Mutations in a nanobody modelled against a secretin/TonB short N-terminal domain

The target was a secretin/TonB short N-terminal domain-containing protein from a Deltaproteobacteria bacterium, and the sequence used may represent only one domain of it. Domains of this family occur in bacterial outer-membrane secretins and TonB-dependent receptors. The binder was a nanobody, a single antibody domain that contacts its target mainly through three loops, CDR1, CDR2 and CDR3. Structures and binding effects alike were computed, not measured; they are plausible, but remain predictions.

Target sequence: MLPLALLTTFLAAPPSKTVSLELVDAPITHALTLIAEVGDLQLVMGDDVKGTVTVSLVDVAWEDAFNAVLLTHGLVAVPVGELTVVKPAS

Starting nanobody: QVQLVESGGGLVQAGGSLRLSCAASGSISRINAMGWYRQAPGKQRELVAAITRYGLIIYADSVKGRFTLSRDNAKNTVYLQMNSLKPEDTAVYYCNVQDGGNYWGQGTQVTVSS

Computed backbone of the complex, before any changes:
Amino acid sequence: MLPLALLTTFLAAPPSKTVSLELVDAPITHALTLIAEVGDLQLVMGDDVKGTVTVSLVDVAWEDAFNAVLLTHGLVAVPVGELTVVKPAS
Amino acid sequence: QVQLVESGGGLVQAGGSLRLSCAASGSISRINAMGWYRQAPGKQRELVAAITRYGLIIYADSVKGRFTLSRDNAKNTVYLQMNSLKPEDTAVYYCNVQDGGNYWGQGTQVTVSS
Repeated sequence: MLPLALLTTFLAAPPSKTVSLELVDAPITHALTLIAEVGDLQLVMGDDVKGTVTVSLVDVAWEDAFNAVLLTHGLVAVPVGELTVVKPAS
Repeated sequence: QVQLVESGGGLVQAGGSLRLSCAASGSISRINAMGWYRQAPGKQRELVAAITRYGLIIYADSVKGRFTLSRDNAKNTVYLQMNSLKPEDTAVYYCNVQDGGNYWGQGTQVTVSS
């Protein structure tokens, strides 16, 4: 009788690349583009993504930096195939 | 696909405290961010506090030092401890989850009387 061995794969997030950024009143699109380059994201942003951001980040996971900029400006990122579409939260 | 259950709102006198809770359930494979927004009548919705996937916590300047966000990863739940409440904190508070989609709770009223 073979025992049914259930091997549970742990889905812990892998170590993330970090980003360090010092931006003062920079366009949000510029900040998101810089962070997305670290994460190898292909961004699409419409003209409704606007405003400025001031950030001082040292060795922050790129996902956290990216999401912090989104959250502080009421934006969301939605995957569409290989693209990441950034738009205002509804 | 994702359901949010908010609780903990109500009426409180200025200087008092409230604790909001938001539990996410359903098909949740990865949470990028979870937190709270608020909207007062005639004003735009604003970020109050949020926690990102790897634990970065963001507060609005207006609540720093008074509000504390915490997370229970095992329950996909965030808590907002609101201390030293002011009448200006009166608003509907909305839970938000971003996991590739964007999900909002139905809102809980917080009213701070002077």

Residues are numbered sequentially along each chain. The modelled site on the target combined a helical face, formed by Glu63, Asp64, Asn67, Ala68, Leu71 and Thr72, with a strand running from Val76 to Pro79. Loop residues Ser16, Val60, Ala61, Ala89 and Ser90 lay around them. The site therefore offered an acidic patch at Glu63 and Asp64, a greasy patch centred on Leu71, and an exposed strand edge.

In the starting model, CDR2 of the nanobody covered the acidic patch. Thr52 and Tyr54 both touched Asp64, Tyr54 also hydrogen-bonded to Ser16, and Leu56 lay against Asp64. Ala33, Ala50 and the framework residue Tyr37 met Leu71, while Leu47 met Thr72 and Ile58 met Ala68. In CDR3, Asn102 rested on Val76. Each mutant below was compared with the parent, meaning the best design up to that point, which was at first the starting nanobody.

The first mutant carried L56R in CDR2, and the mutation was predicted to be strongly harmful. In the parent, Leu56 lay against the target's Asp64. An arginine there might have been expected to attract the acid, but the model gave no reliable placement for the mutant. The loss of leucine's compact, nonpolar side chain may have outweighed any gain in charge. The parent was unchanged.

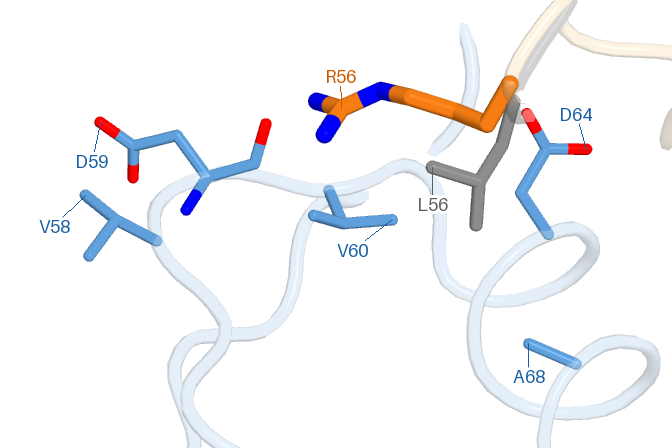
Close-up of L56R laid onto the parent's pose, with the old side chain in gray, the new one in orange and the target's Val58, Asp59, Val60, Asp64 and Ala68 in blue. Dashes in these pictures mark polar contacts in a single prediction; the text counts only contacts that most of the models share.

I31V and M34V were then combined in CDR1, and together they were predicted to be harmless, with no clear change in either direction. Neither residue had a lasting contact with the target before or after. Both mutations exchanged one nonpolar side chain for another, which probably explains the small effect. The hydrogen bond from Tyr37 to the backbone of Leu71 was absent from the mutant's model, yet the prediction hardly moved. The parent was kept.

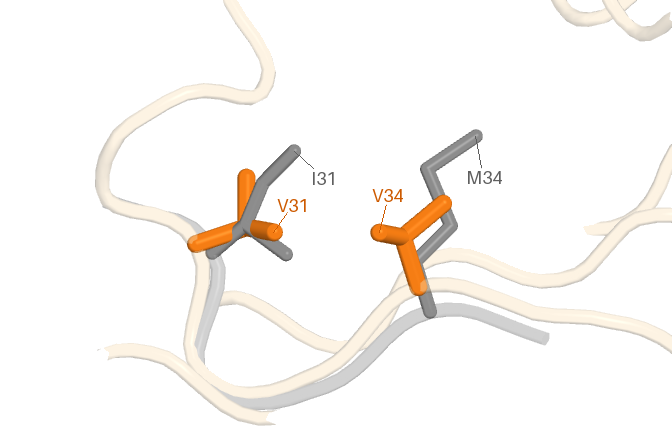
Close-up of I31V and M34V, with no target residue close enough to be drawn.

The mutation I58V shortened a side chain at the end of CDR2, and its predicted effect was neutral. Valine still met the target's Ala68, as isoleucine had, presumably because both are branched and nonpolar. Contacts made by Tyr37, Leu47 and Asn102 dropped out of this model without a matching penalty, a reminder that one modelled contact list is an imperfect guide to predicted binding. The mutation was not carried forward.

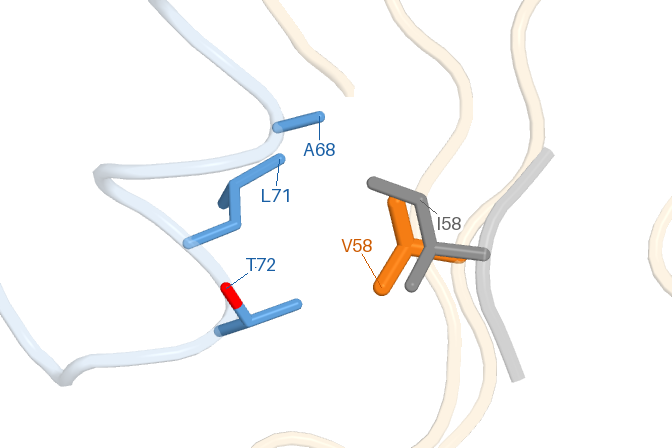
Close-up of I58V beside the target's Ala68, Leu71 and Thr72.

The next mutant joined N32D in CDR1 to N102Q in CDR3, and the modelled interface improved. Residue 32 came only marginally near the target's Asn67, as either asparagine or aspartate. Residue 102 stayed against Val76, where glutamine offered a longer side chain of the same polar kind. Ile58 gained a contact with Leu71, while Tyr37 lost its hydrogen bond there. The two mutations were not separated, so neither can be credited alone. Both were carried into the new parent.

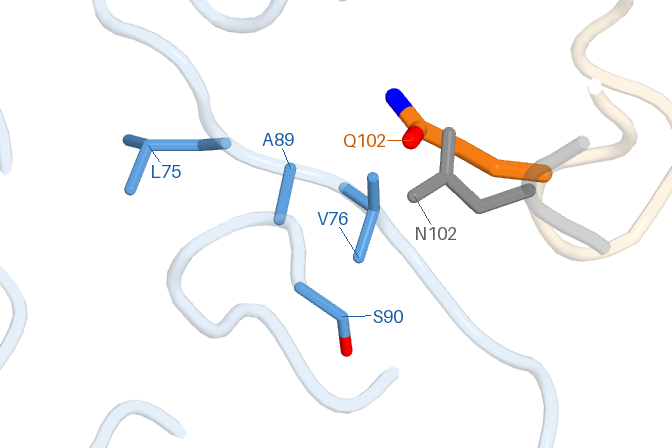
Close-up of N102Q beside the target's Leu75, Val76, Ala89 and Ser90.

Y54W in CDR2 was paired with G101Q in CDR3, and the predicted effect was strongly negative. Tyr54 had hydrogen-bonded to Ser16, touched Ala61, Glu63 and Asp64, and used its backbone to hold Asp64. Gly101 had only skimmed Ala77 and Val78. The mutant had no dependable modelled arrangement. Tryptophan keeps an aromatic ring but lacks tyrosine's hydroxyl, which may have mattered; the added bulk at 101 could equally have contributed. The parent stood.

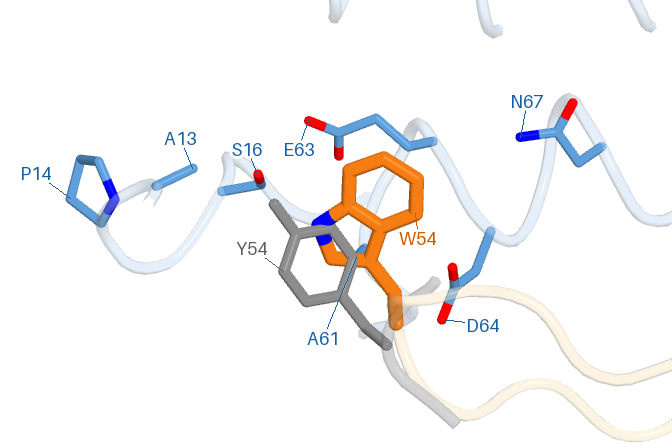
Close-up of Y54W laid onto the parent's pose, with the target's Ala13, Pro14, Ser16, Ala61, Glu63, Asp64 and Asn67.

A33L enlarged a small CDR1 side chain, and it was predicted to be strongly harmful. Ala33 had sat directly against the target's Leu71. Leucine is also nonpolar, so a loss of greasy character cannot be the reason; its greater size probably left too little room. The model no longer placed the nanobody with any certainty, and alanine was retained.

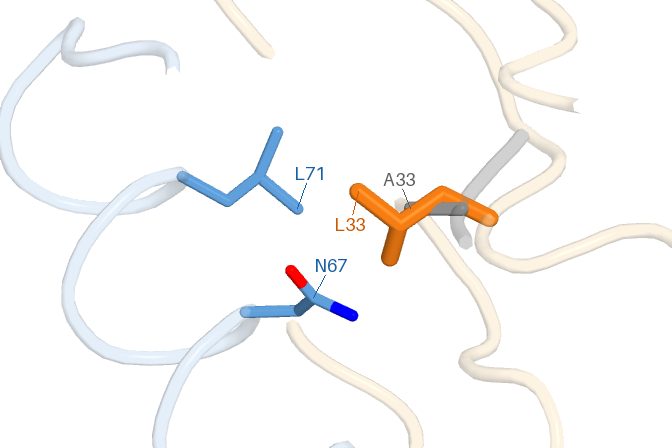
Close-up of A33L beside the target's Asn67 and Leu71.

In the mutant that combined T52V with Y54Q, both in CDR2, the modelled interface deteriorated severely. Thr52 had hydrogen-bonded to Asp64, and Tyr54 had bridged Ser16, Ala61, Glu63 and Asp64. Valine is close to threonine in size but has no hydroxyl, and glutamine is polar but has no aromatic ring. Either loss could have contributed, and the pair does not show which mattered more. Neither mutation was kept.

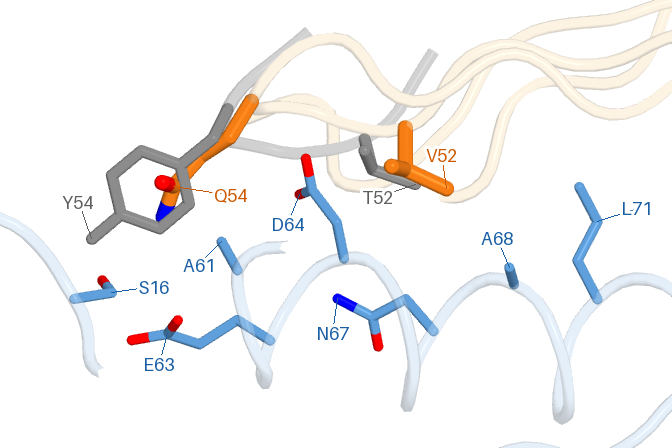
Close-up of Y54Q and T52V beside the target's Ser16, Ala61, Glu63, Asp64, Asn67, Ala68 and Leu71.

R53S in CDR2 and G101V in CDR3 were tested together and were predicted to be strongly harmful. Arg53 had held Asp64 through its backbone, which serine also possesses, so the listed contact does not explain the result. Gly101 had lain close to Ala77 and Val78, where a valine side chain would have needed extra space. The blame cannot be divided between them, and the parent was left as it was.

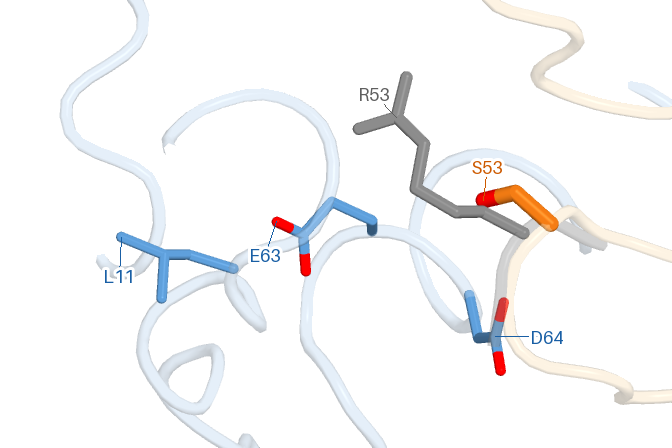
Close-up of R53S beside the target's Leu11, Glu63 and Asp64.

I31L returned to CDR1, and its predicted effect was negligible. Residue 31 had no lasting contact with the target as isoleucine or as leucine. Swapping two nonpolar side chains of equal size away from the interface would be expected to change little. The parent kept isoleucine.

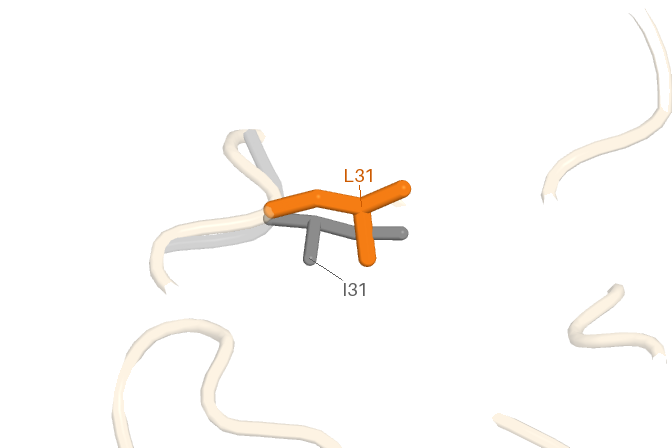
Close-up of I31L, with no target residue close enough to be drawn.

Y54K was introduced alongside G100F in CDR3, and the predicted effect was strongly negative. Lysine brought a positive charge towards the target's Glu63 and Asp64, but it gave up the aromatic ring that had touched Ala61 and both acids. Gly100 had only grazed Ala77, Val78 and Pro79, and phenylalanine added considerable bulk there. No trustworthy pose emerged, and the two contributions remain unresolved. Tyrosine and glycine were retained.

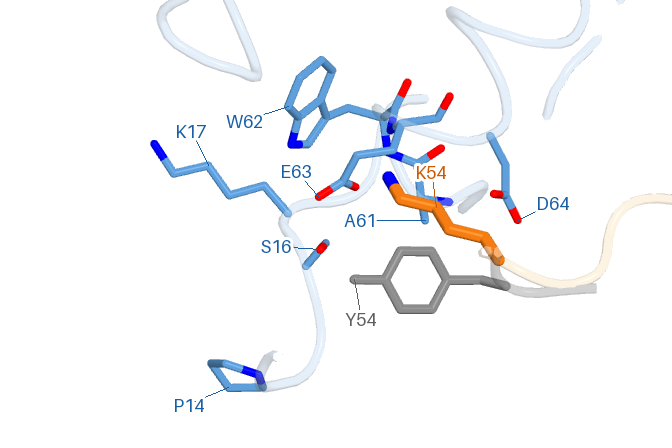
Close-up of Y54K laid onto the parent's pose, with the target's Pro14, Ser16, Lys17, Ala61, Trp62, Glu63 and Asp64.

The neighbouring CDR2 mutations G55T and L56N were made together, and they were predicted to be strongly harmful. Gly55 had come just within reach of Asp64, while Leu56 had rested against it. Asparagine is polar and shorter than leucine, so the loss of nonpolar contact is a likely factor, as it may have been with L56R. Threonine at 55 may have added to the harm. Neither was carried forward.

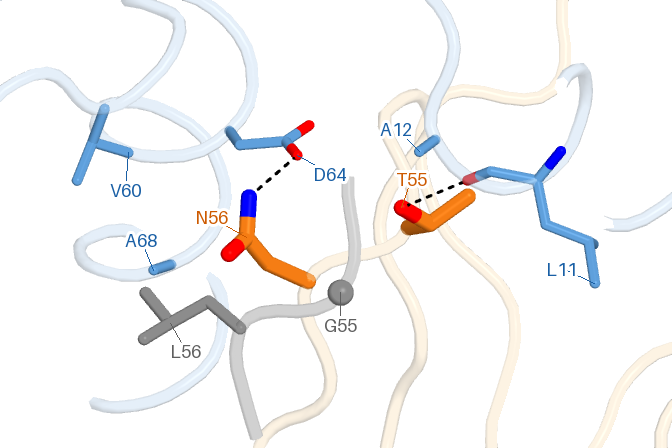
Close-up of L56N and G55T beside the target's Leu11, Ala12, Val60, Asp64 and Ala68.

A33S in CDR1 was combined with Y54R in CDR2, and the modelled interface deteriorated severely. Serine is nearly as small as alanine but polar, which suits the nonpolar Leu71 less well. Arginine offered charge to the acidic patch but no aromatic ring. The replacement at 54 may have dominated, though the pairing leaves this open. The parent remained in place.

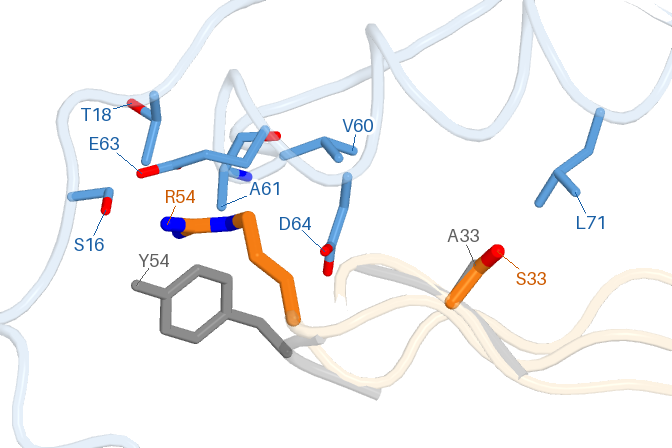
Close-up of Y54R and A33S laid onto the parent's pose, with the target's Ser16, Thr18, Val60, Ala61, Glu63, Asp64 and Leu71.

G100V and Q102N, both in CDR3, were predicted to be harmful, though here the model still placed the nanobody on the site. Asn102 only just reached Val76, where Gln102 had made fuller contact, and Val100 lost the slight contacts that Gly100 had made along the strand. The shorter side chain at 102 is a reasonable explanation, but the valine may have contributed. Both mutations were dropped.

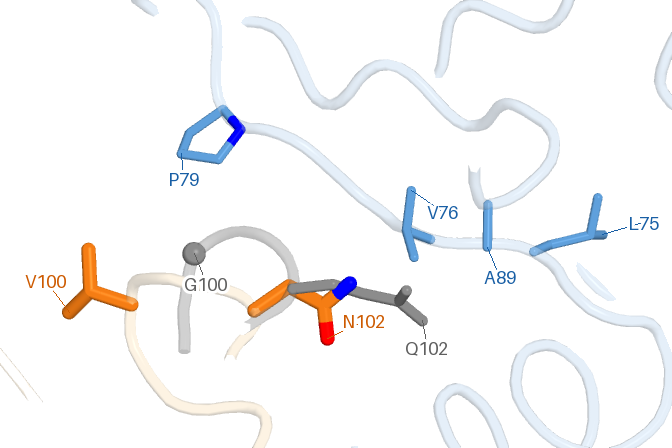
Close-up of Q102N and G100V beside the target's Leu75, Val76, Pro79 and Ala89.

I28P placed a proline in CDR1, and the mutation was predicted to be harmless, with no real gain. Residue 28 had no lasting contact with the target in either form, so its distance from the interface probably accounts for the neutral result. The parent kept isoleucine.

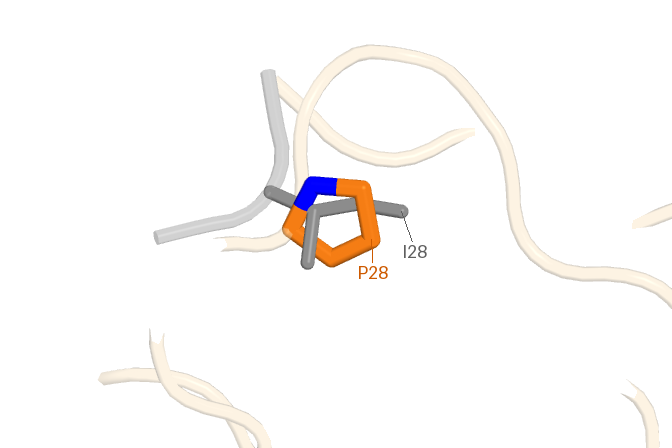
Close-up of I28P, with the old binder laid onto the new pose and no target residue close enough to be drawn.

Y54S and Q102N were paired across CDR2 and CDR3, and the predicted effect was strongly negative. Serine retains a hydroxyl but has no aromatic ring to cover Ala61, Glu63 and Asp64. Asparagine again shortened the side chain facing Val76. The result was worse than that of the earlier mutant with Q102N and G100V, which points towards residue 54 without proving its role. The parent was not altered.

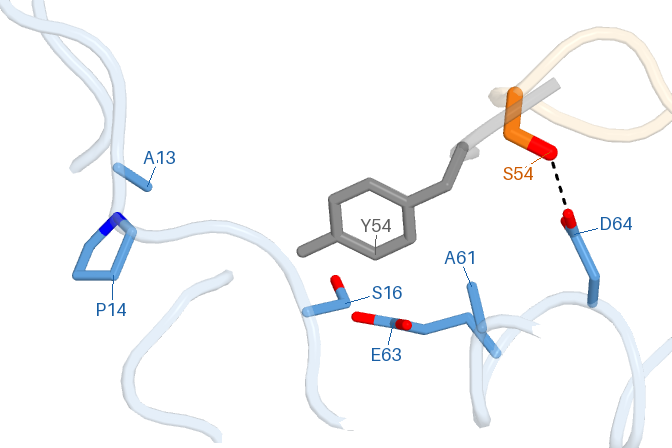
Close-up of Y54S beside the target's Ala13, Pro14, Ser16, Ala61, Glu63 and Asp64.

D99Q exchanged a charged CDR3 residue for a neutral one, and it was predicted to be helpful. Neither aspartate nor glutamine made a lasting contact with the target, so the contacts do not explain the gain. Removing a negative charge may have had an indirect effect, but nothing in the model confirms this. Gln99 was carried into the new parent.

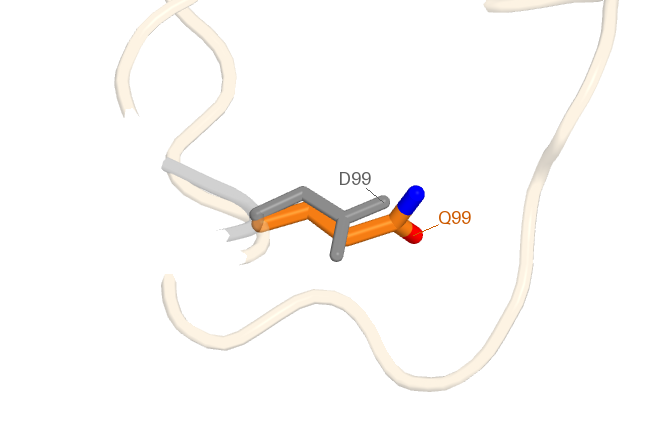
Close-up of D99Q, with no target residue close enough to be drawn.

L56P altered the CDR2 residue beside Asp64 once more, and the mutation was predicted to be strongly harmful. Proline is nonpolar, so polarity alone cannot account for every failure at this position. It is, however, smaller and more rigid than leucine, and may not have filled the same space. The complex could not be modelled dependably, and Leu56 was retained.

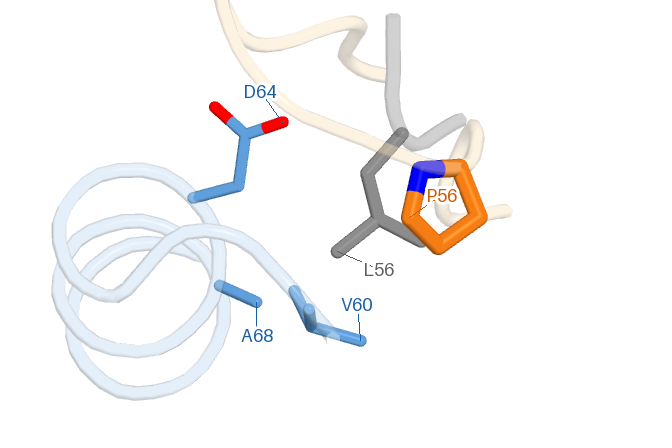
Close-up of L56P laid onto the parent's pose, with the target's Val60, Asp64 and Ala68.

Q102E changed a neutral CDR3 side chain into an acidic one of similar size, and the modelled interface improved greatly. Glu102 kept the contact with Val76, added contacts with Ala89 and Ser90, and hydrogen-bonded to both the side chain and the backbone of Ser90. The negative charge probably strengthened this polar pairing. Tyr37 and Leu47 also regained contacts with Leu71 and Thr72, and Gly101 formed a backbone-to-backbone hydrogen bond with Ala77, while Ile58 lost its contact with Leu71. The mutation was carried forward.

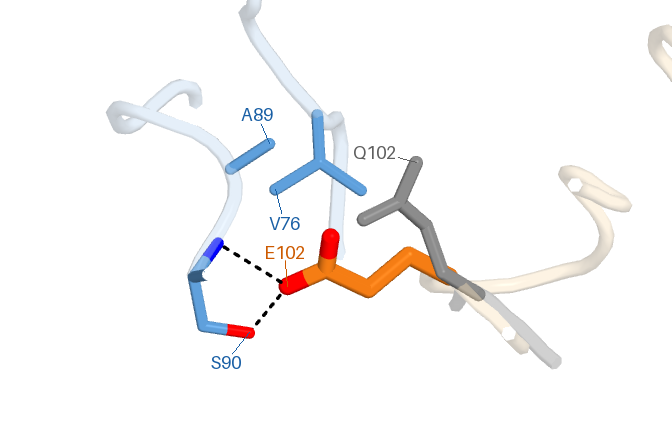
Close-up of Q102E beside the target's Val76, Ala89 and Ser90.

This last mutant was the best design overall, and its binding was predicted to be far better than that of the starting nanobody. It differed from the start by N32D, D99Q and a glutamate at position 102, reached by way of glutamine.

Final nanobody: QVQLVESGGGLVQAGGSLRLSCAASGSISRIDAMGWYRQAPGKQRELVAAITRYGLIIYADSVKGRFTLSRDNAKNTVYLQMNSLKPEDTAVYYCNVQQGGEYWGQGTQVTVSS

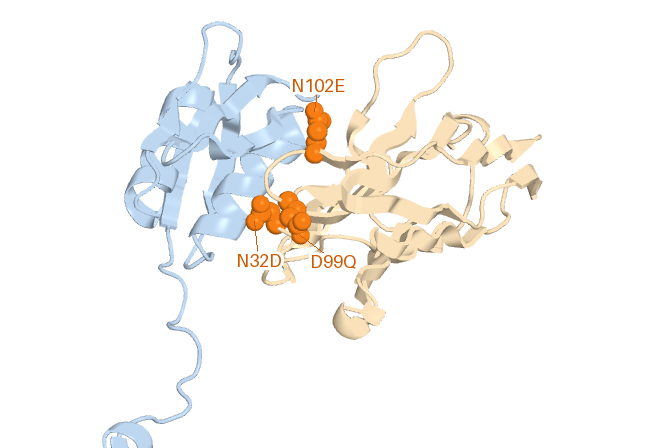
The whole final complex, with the target in pale blue, the binder in pale orange and the side chains that differ from the start shown as orange spheres.

Taken together, the predictions favored a binder that met three features of this target. Against the acidic patch, they favored keeping Tyr54, whose ring and hydroxyl served together; every replacement failed, although each was tested with a second mutation. Thr52, which hydrogen-bonded to Asp64, also appeared worth keeping, on the evidence of one paired mutant. Leu56 was the clearer case, since arginine and proline each failed alone. Adding positive charge at 54 or 56 did not rescue binding in the models, despite the nearby acids.

Against Leu71, a small nonpolar residue was favored at position 33: leucine alone was strongly harmful, while serine was tested only beside a change at 54. Valine was tolerated at 58. Along the strand, Gly100 and Gly101 were best left without side chains, though this too rests on paired mutants. At 102, the predictions favored a side chain long enough to reach past Val76 and acidic enough to pair with Ser90. Positions 28 and 31 tolerated nonpolar changes but offered no gain, and the benefit of D99Q, away from the contacts, remained unexplained.